Student: The target is a DUF4259 domain-containing protein from a Flavobacteriales bacterium.

Target sequence: MSAWGISNFENDTALDWVAYLIEEKQGINFKKFINTFVSEFTPDETSLIECSKFLTVAETVAGLAGNPADDFPEELSDWVETKYIKIEQVTLDKAIEGVKLVMVDSEAKEMYLDSGYFKSWEKAQKDLIKRLSE

Starting minibinder: GARARLRELKRAYRRLRGEVRRRGESARALARAFLPILRRFLRRNAPFRPYRDEVIRAAEESGDMFPVFMILREAAQ

Tutor: Nothing here is measured; every structure and every effect on binding is a prediction.

Student: Is the binder likely to gain or lose affinity with R21K?

Tutor: Likely neither, by prediction. In the binder's first helix, Arg21 forms salt bridges with target Asp12 and Asp16. Lysine retains the Asp16 bridge, which may be enough. The starting design remains the running best.

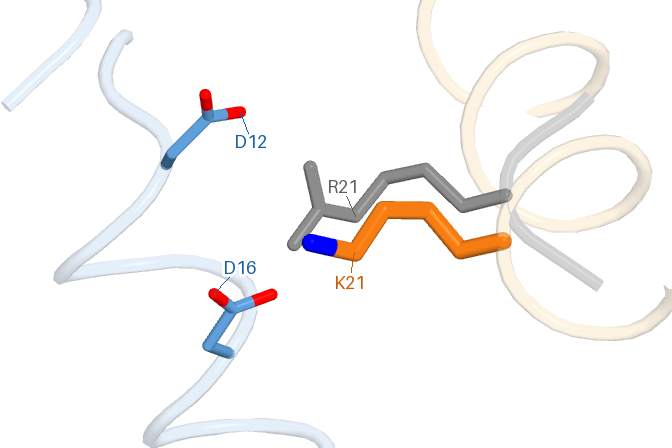
R21K near target Asp12 and Asp16, with the old side chain gray, the new one orange and target residues blue. The close-ups each come from a single predicted structure, whose polar contacts are dashed; the description keeps to bonds found in a majority of the models.

Student: Does R73K tend to improve or spoil binding?

Tutor: It tends to spoil predicted binding, so it is dropped. In the binder's fourth helix, Arg73 hydrogen-bonds to target Ser120. Lysine only grazes that serine, perhaps because it is shorter.

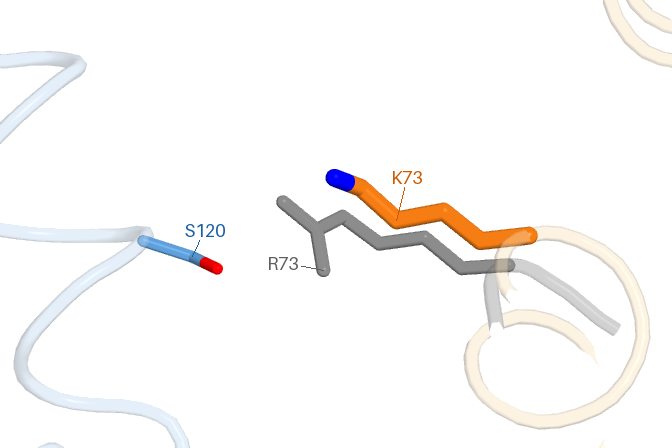
R73K beside target Ser120.

Student: R14V: keep or toss?

Tutor: Keep; predicted binding improves, making this the running best. Binder Arg14 rests against target Leu15, while valine reaches both Leu15 and Trp4. A compact nonpolar side chain seems to suit that hydrophobic patch.

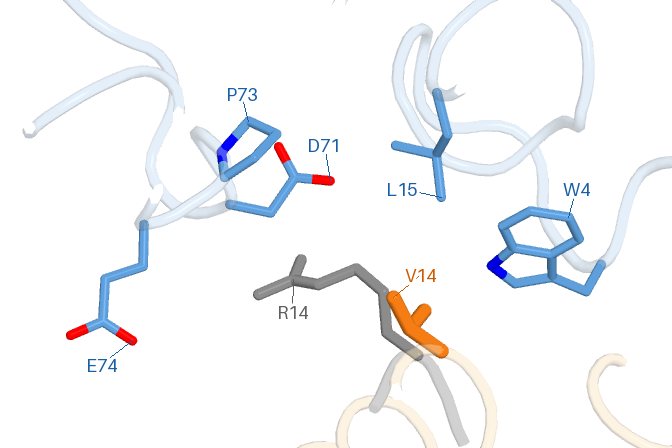
R14V with target Trp4, Leu15, Asp71, Pro73 and Glu74.

Student: Is R21K+F69M+E74D likely to gain or lose affinity?

Tutor: It is predicted to gain, and all three edits join the running best. Binder Lys21 bridges only to target Asp16, Met69 inherits the contact with target Trp4, and Asp74 preserves a hydrogen bond to target Tyr117. Binder Met70 picks up target Ile6, while binder Phe66 loses Trp4. These shifts neither clearly explain the gain nor single out an edit.

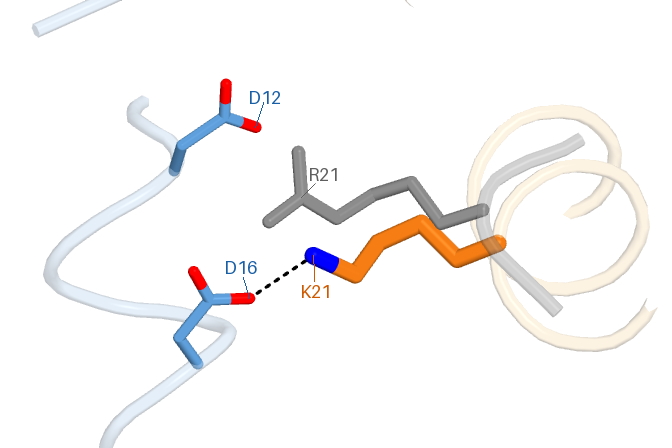
R21K with target Asp12 and Asp16.

Student: Does Y13F improve or spoil binding?

Tutor: It seems to do neither in the predictions, so binder Tyr13 stays. Either ring lies against target Trp4, suggesting that the hydroxyl matters little.

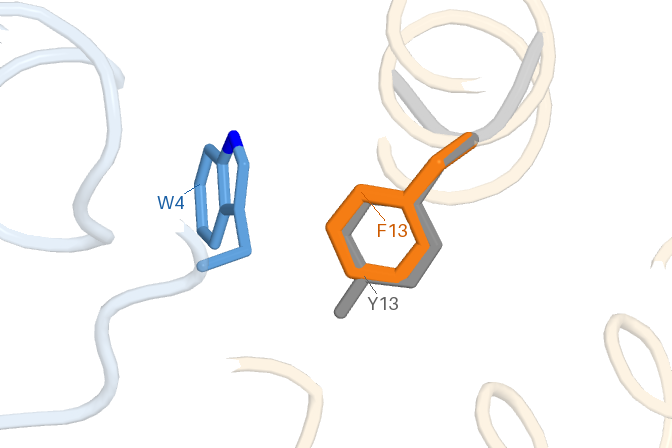
Y13F beside target Trp4.

Student: K10I+M70L: keep or toss?

Tutor: Toss; predicted binding worsens greatly, with no reliable bound arrangement. Isoleucine cannot make binder Lys10's salt bridge to target Glu10. Branched leucine may also fit poorly where binder Met70 meets target Gly5, Ile6 and Tyr117. Either edit could be responsible.

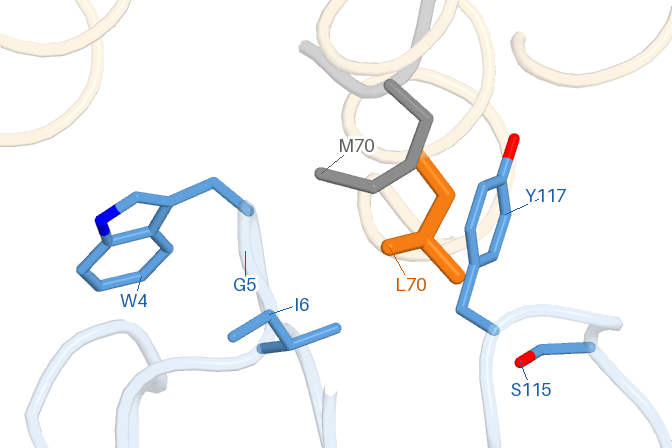
M70L with target Trp4, Gly5, Ile6, Ser115 and Tyr117.

Student: Is Y13I+F66I likely to gain or lose affinity?

Tutor: It is predicted to lose heavily, and its placement is uncertain. Both edits remove aromatic rings: binder Tyr13's against target Trp4, and binder Phe66's among target Ala3, Gly5, Ile6, Tyr112, Ser115 and Tyr117. Isoleucine may cover too little surface at one or both sites.

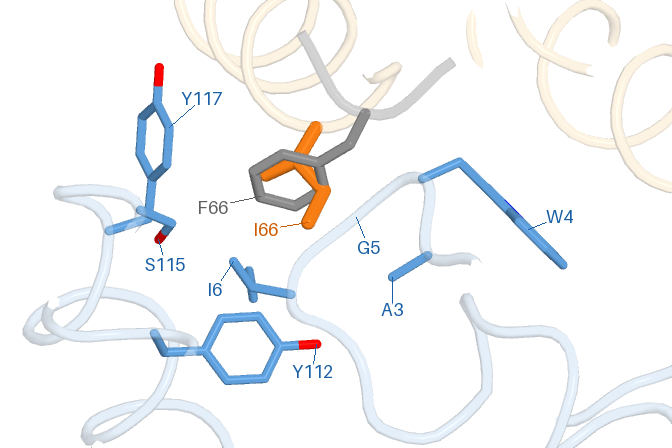
F66I among target Ala3, Trp4, Gly5, Ile6, Tyr112, Ser115 and Tyr117.

Student: Does Y13R tend to improve or spoil binding?

Tutor: It tends to spoil modelled binding. Unlike tyrosine, arginine hardly meets target Trp4, and binder Val14 and Arg17 lose their Trp4 packing too. The ring may help organize that cluster, and it stays.

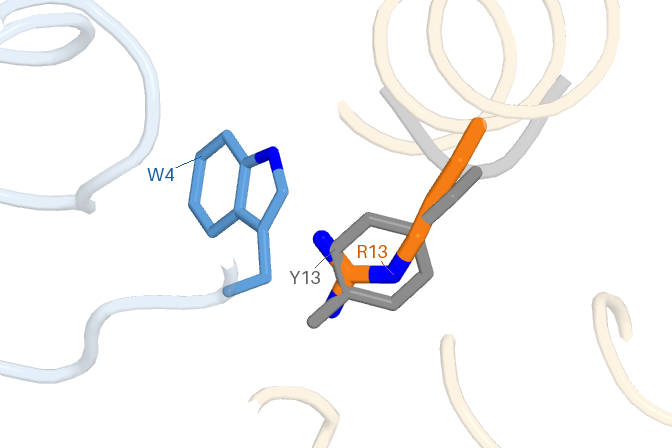
Y13R beside target Trp4.

Student: R17V+M70Y: keep or toss?

Tutor: Toss; expected binding is far worse, and no trustworthy complex emerges. Binder Arg17 lies along target Trp4, Asp12 and Leu15 and forms salt bridges with Asp12 and Asp16, which valine cannot. Tyrosine may also crowd binder Met70's site, but the effects are not separated.

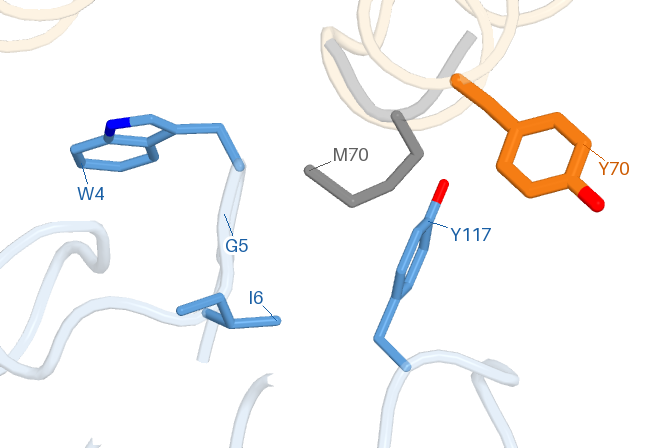
M70Y with target Trp4, Gly5, Ile6 and Tyr117.

Student: Is I71R+R73W likely to gain or lose affinity?

Tutor: It is predicted to gain and becomes the running best. Binder position 73 trades its hydrogen bond to target Ser120 for packing against target Tyr117, while position 71 makes no consistent contact before or after. Aromatic packing is a plausible reason, though neither edit appears alone.

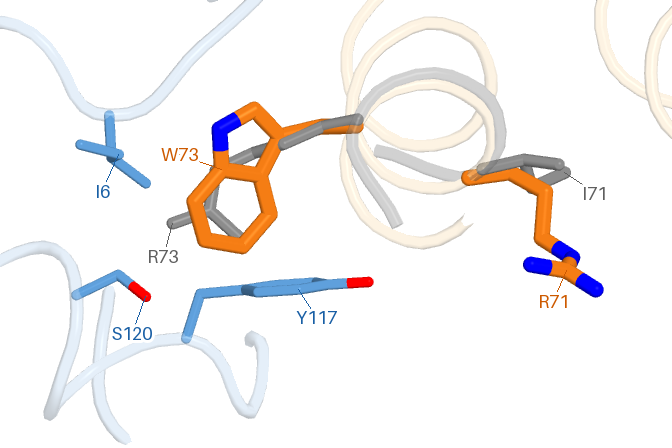
I71R+R73W with target Ile6, Tyr117 and Ser120.

Student: Does K10H+M65W+W73T improve or spoil binding?

Tutor: It spoils predicted binding severely, leaving the new contacts uncertain. Mostly uncharged histidine probably forfeits the bridge to target Glu10, and threonine removes the ring against target Tyr117. Binder Met65 only brushes target Ala3 and Trp4, and tryptophan might not fit there. No single cause stands out.

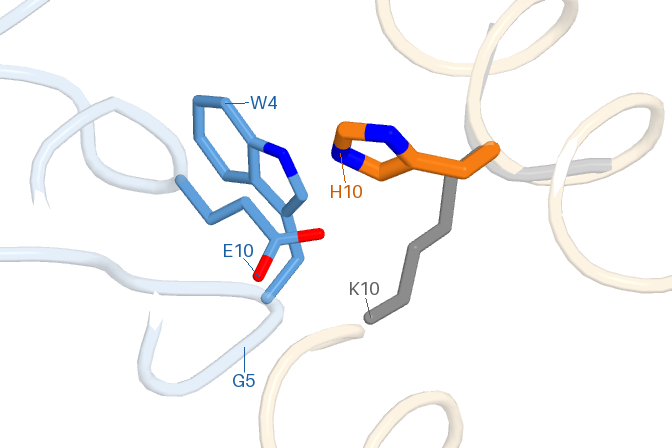
K10H overlaid on the earlier design's pose, with target Trp4, Gly5 and Glu10.

Student: R17N+D64M+D74W: keep or toss?

Tutor: Toss; computed binding falls sharply, without a dependable pose. Short, neutral asparagine cannot reproduce binder Arg17's salt bridges, and tryptophan may disrupt binder Asp74's hydrogen bond to target Tyr117. Asp64, in a binder loop, scarcely reaches target Ala3, but its edit could contribute too.

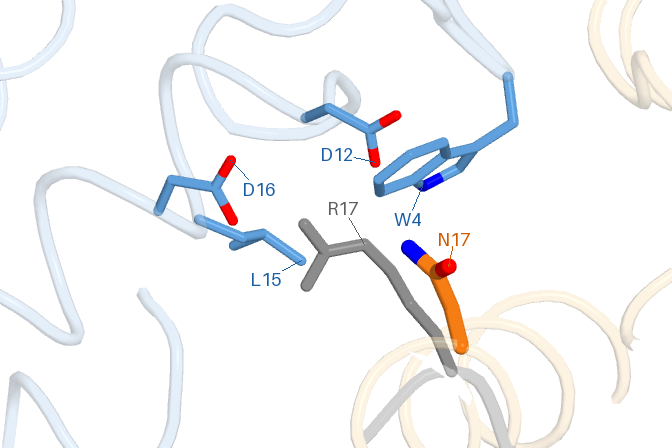
R17N overlaid on the earlier design's pose, with target Trp4, Asp12, Leu15 and Asp16.

Student: Is K10I+Y13Q+F66I likely to gain or lose affinity?

Tutor: A large loss is predicted, with no convincing placement. The binder gives up its charge facing target Glu10, a ring against target Trp4, and the ring between the target's Ala3–Ile6 loop and Tyr112–Tyr117 stretch. Any of these could matter.

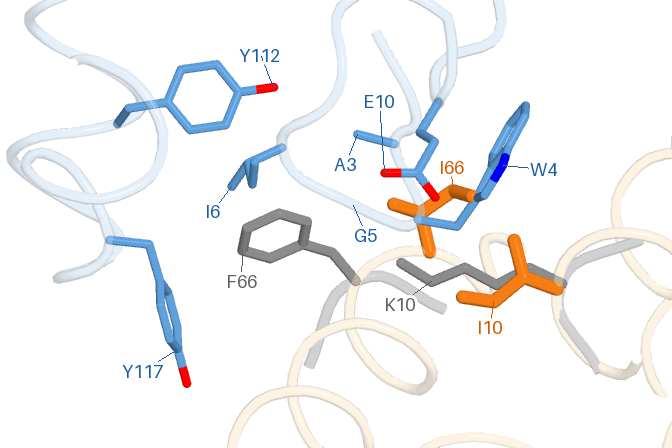
K10I+F66I overlaid on the earlier design's pose, with target Ala3 through Ile6, Glu10, Tyr112 and Tyr117.

Student: Does K10F+M65L+M70R improve or spoil binding?

Tutor: It spoils modelled binding badly, and the geometry is unresolved. Phenylalanine cannot form a salt bridge with target Glu10, leucine alters a marginal contact, and arginine brings charge to the site by target Ile6 and Tyr117. This round cannot apportion the loss.

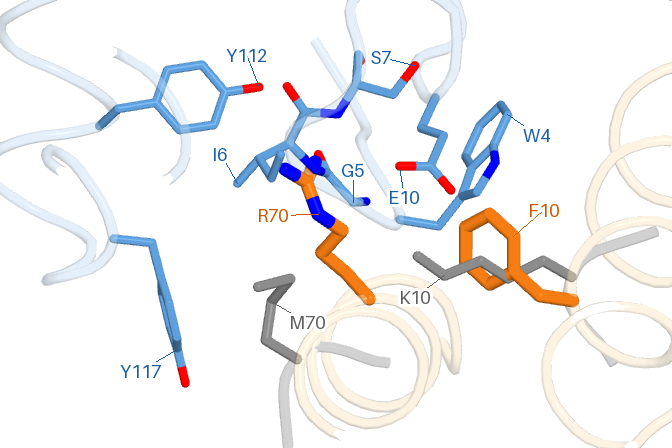
K10F+M70R overlaid on the earlier design's pose, with target Trp4 through Ser7, Glu10, Tyr112 and Tyr117.

Student: Y13N: keep or toss?

Tutor: Toss; predicted binding is much worse. Asparagine retains little of tyrosine's contact with target Trp4, and binder Arg17 loses target Leu15 and its bridge to target Asp16. Again, the ring appears to support its neighbors.

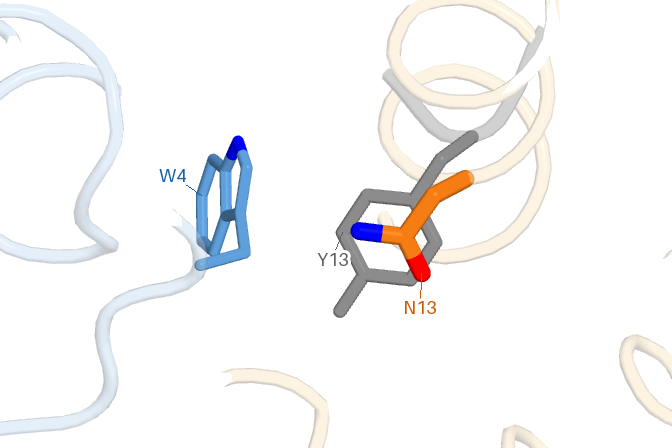
Y13N beside target Trp4.

Student: Is M65L+M70F likely to gain or lose affinity?

Tutor: It is expected to lose a great deal. Binder Leu65 remains marginal, while binder Phe70 keeps methionine's partners and adds a backbone hydrogen bond to target Tyr117. However, binder Phe66 loses target Gly5 and Tyr117 and meets target Met111. The new ring may displace it, though the contacts do not settle the cause.

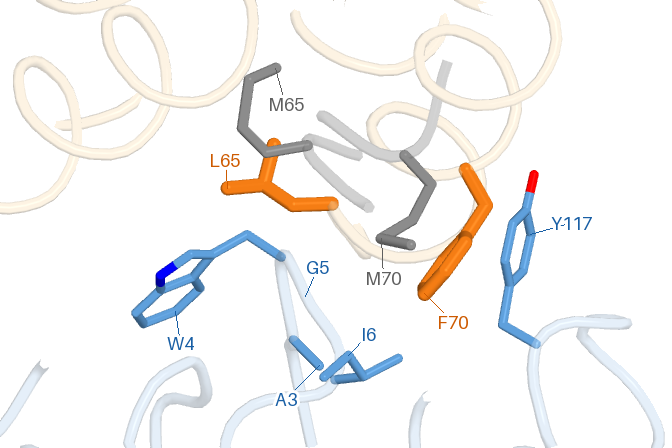
M65L+M70F with target Ala3, Trp4, Gly5, Ile6 and Tyr117.

Student: Does M70R alone improve or spoil binding?

Tutor: It spoils predicted binding drastically, leaving no credible complex. Methionine's site against target Gly5, Ile6 and Tyr117 probably tolerates a long, charged side chain poorly. This edit could by itself account for the loss with K10F+M65L+M70R.

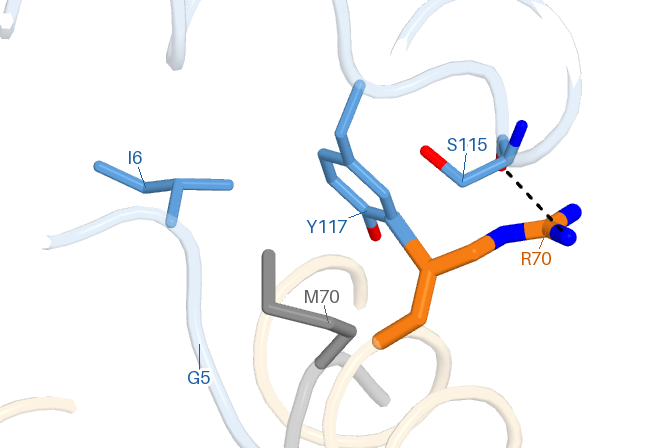
M70R with target Gly5, Ile6, Ser115 and Tyr117.

Student: Which design is best overall?

Tutor: The one carrying R14V+R21K+F69M+I71R+R73W+E74D. It is predicted to bind far better than the start, with a confidently modelled interface.

Its sequence: GARARLRELKRAYVRLRGEVKRRGESARALARAFLPILRRFLRRNAPFRPYRDEVIRAAEESGDMFPVMMRLWDAAQ

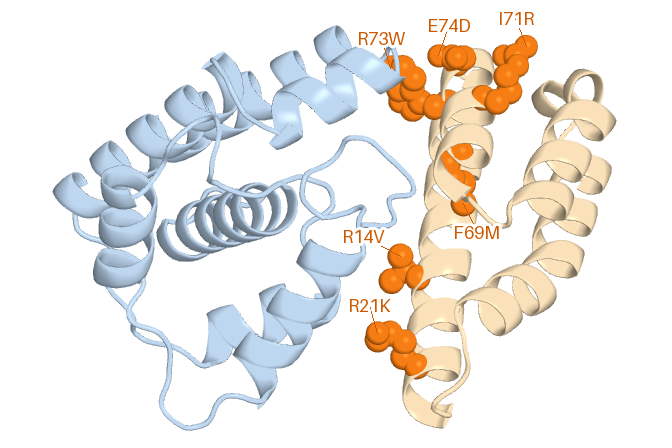
The whole final complex, with the target pale blue, the binder pale orange and side chains that differ from the start as orange spheres.

Student: What does this target want from a binder?

Tutor: The predictions favor nonpolar packing around target Trp4, Ile6 and Tyr117, flanked by positive charges. On the binder's first helix, that means an aromatic ring at 13 and a compact hydrophobe at 14. Binder Lys10 faces target Glu10 and binder Arg17 faces target Asp12 and Asp16, though neither is edited alone. Position 21 accepts lysine or arginine.

On the binder's fourth helix, they favor Phe66 between the target's loop and helical residues, with flexible, uncharged Met70 alongside. Binder Met69 covers target Trp4, and binder Trp73 and Asp74 meet target Tyr117, although support for 66, 69, 74 and tryptophan at 73 comes from combined edits.

They disfavor arginine or asparagine at 13, arginine at 70 and lysine at 73. Combinations that replace binder Lys10, Arg17, Phe66 or Met70 are all predicted to bind far worse.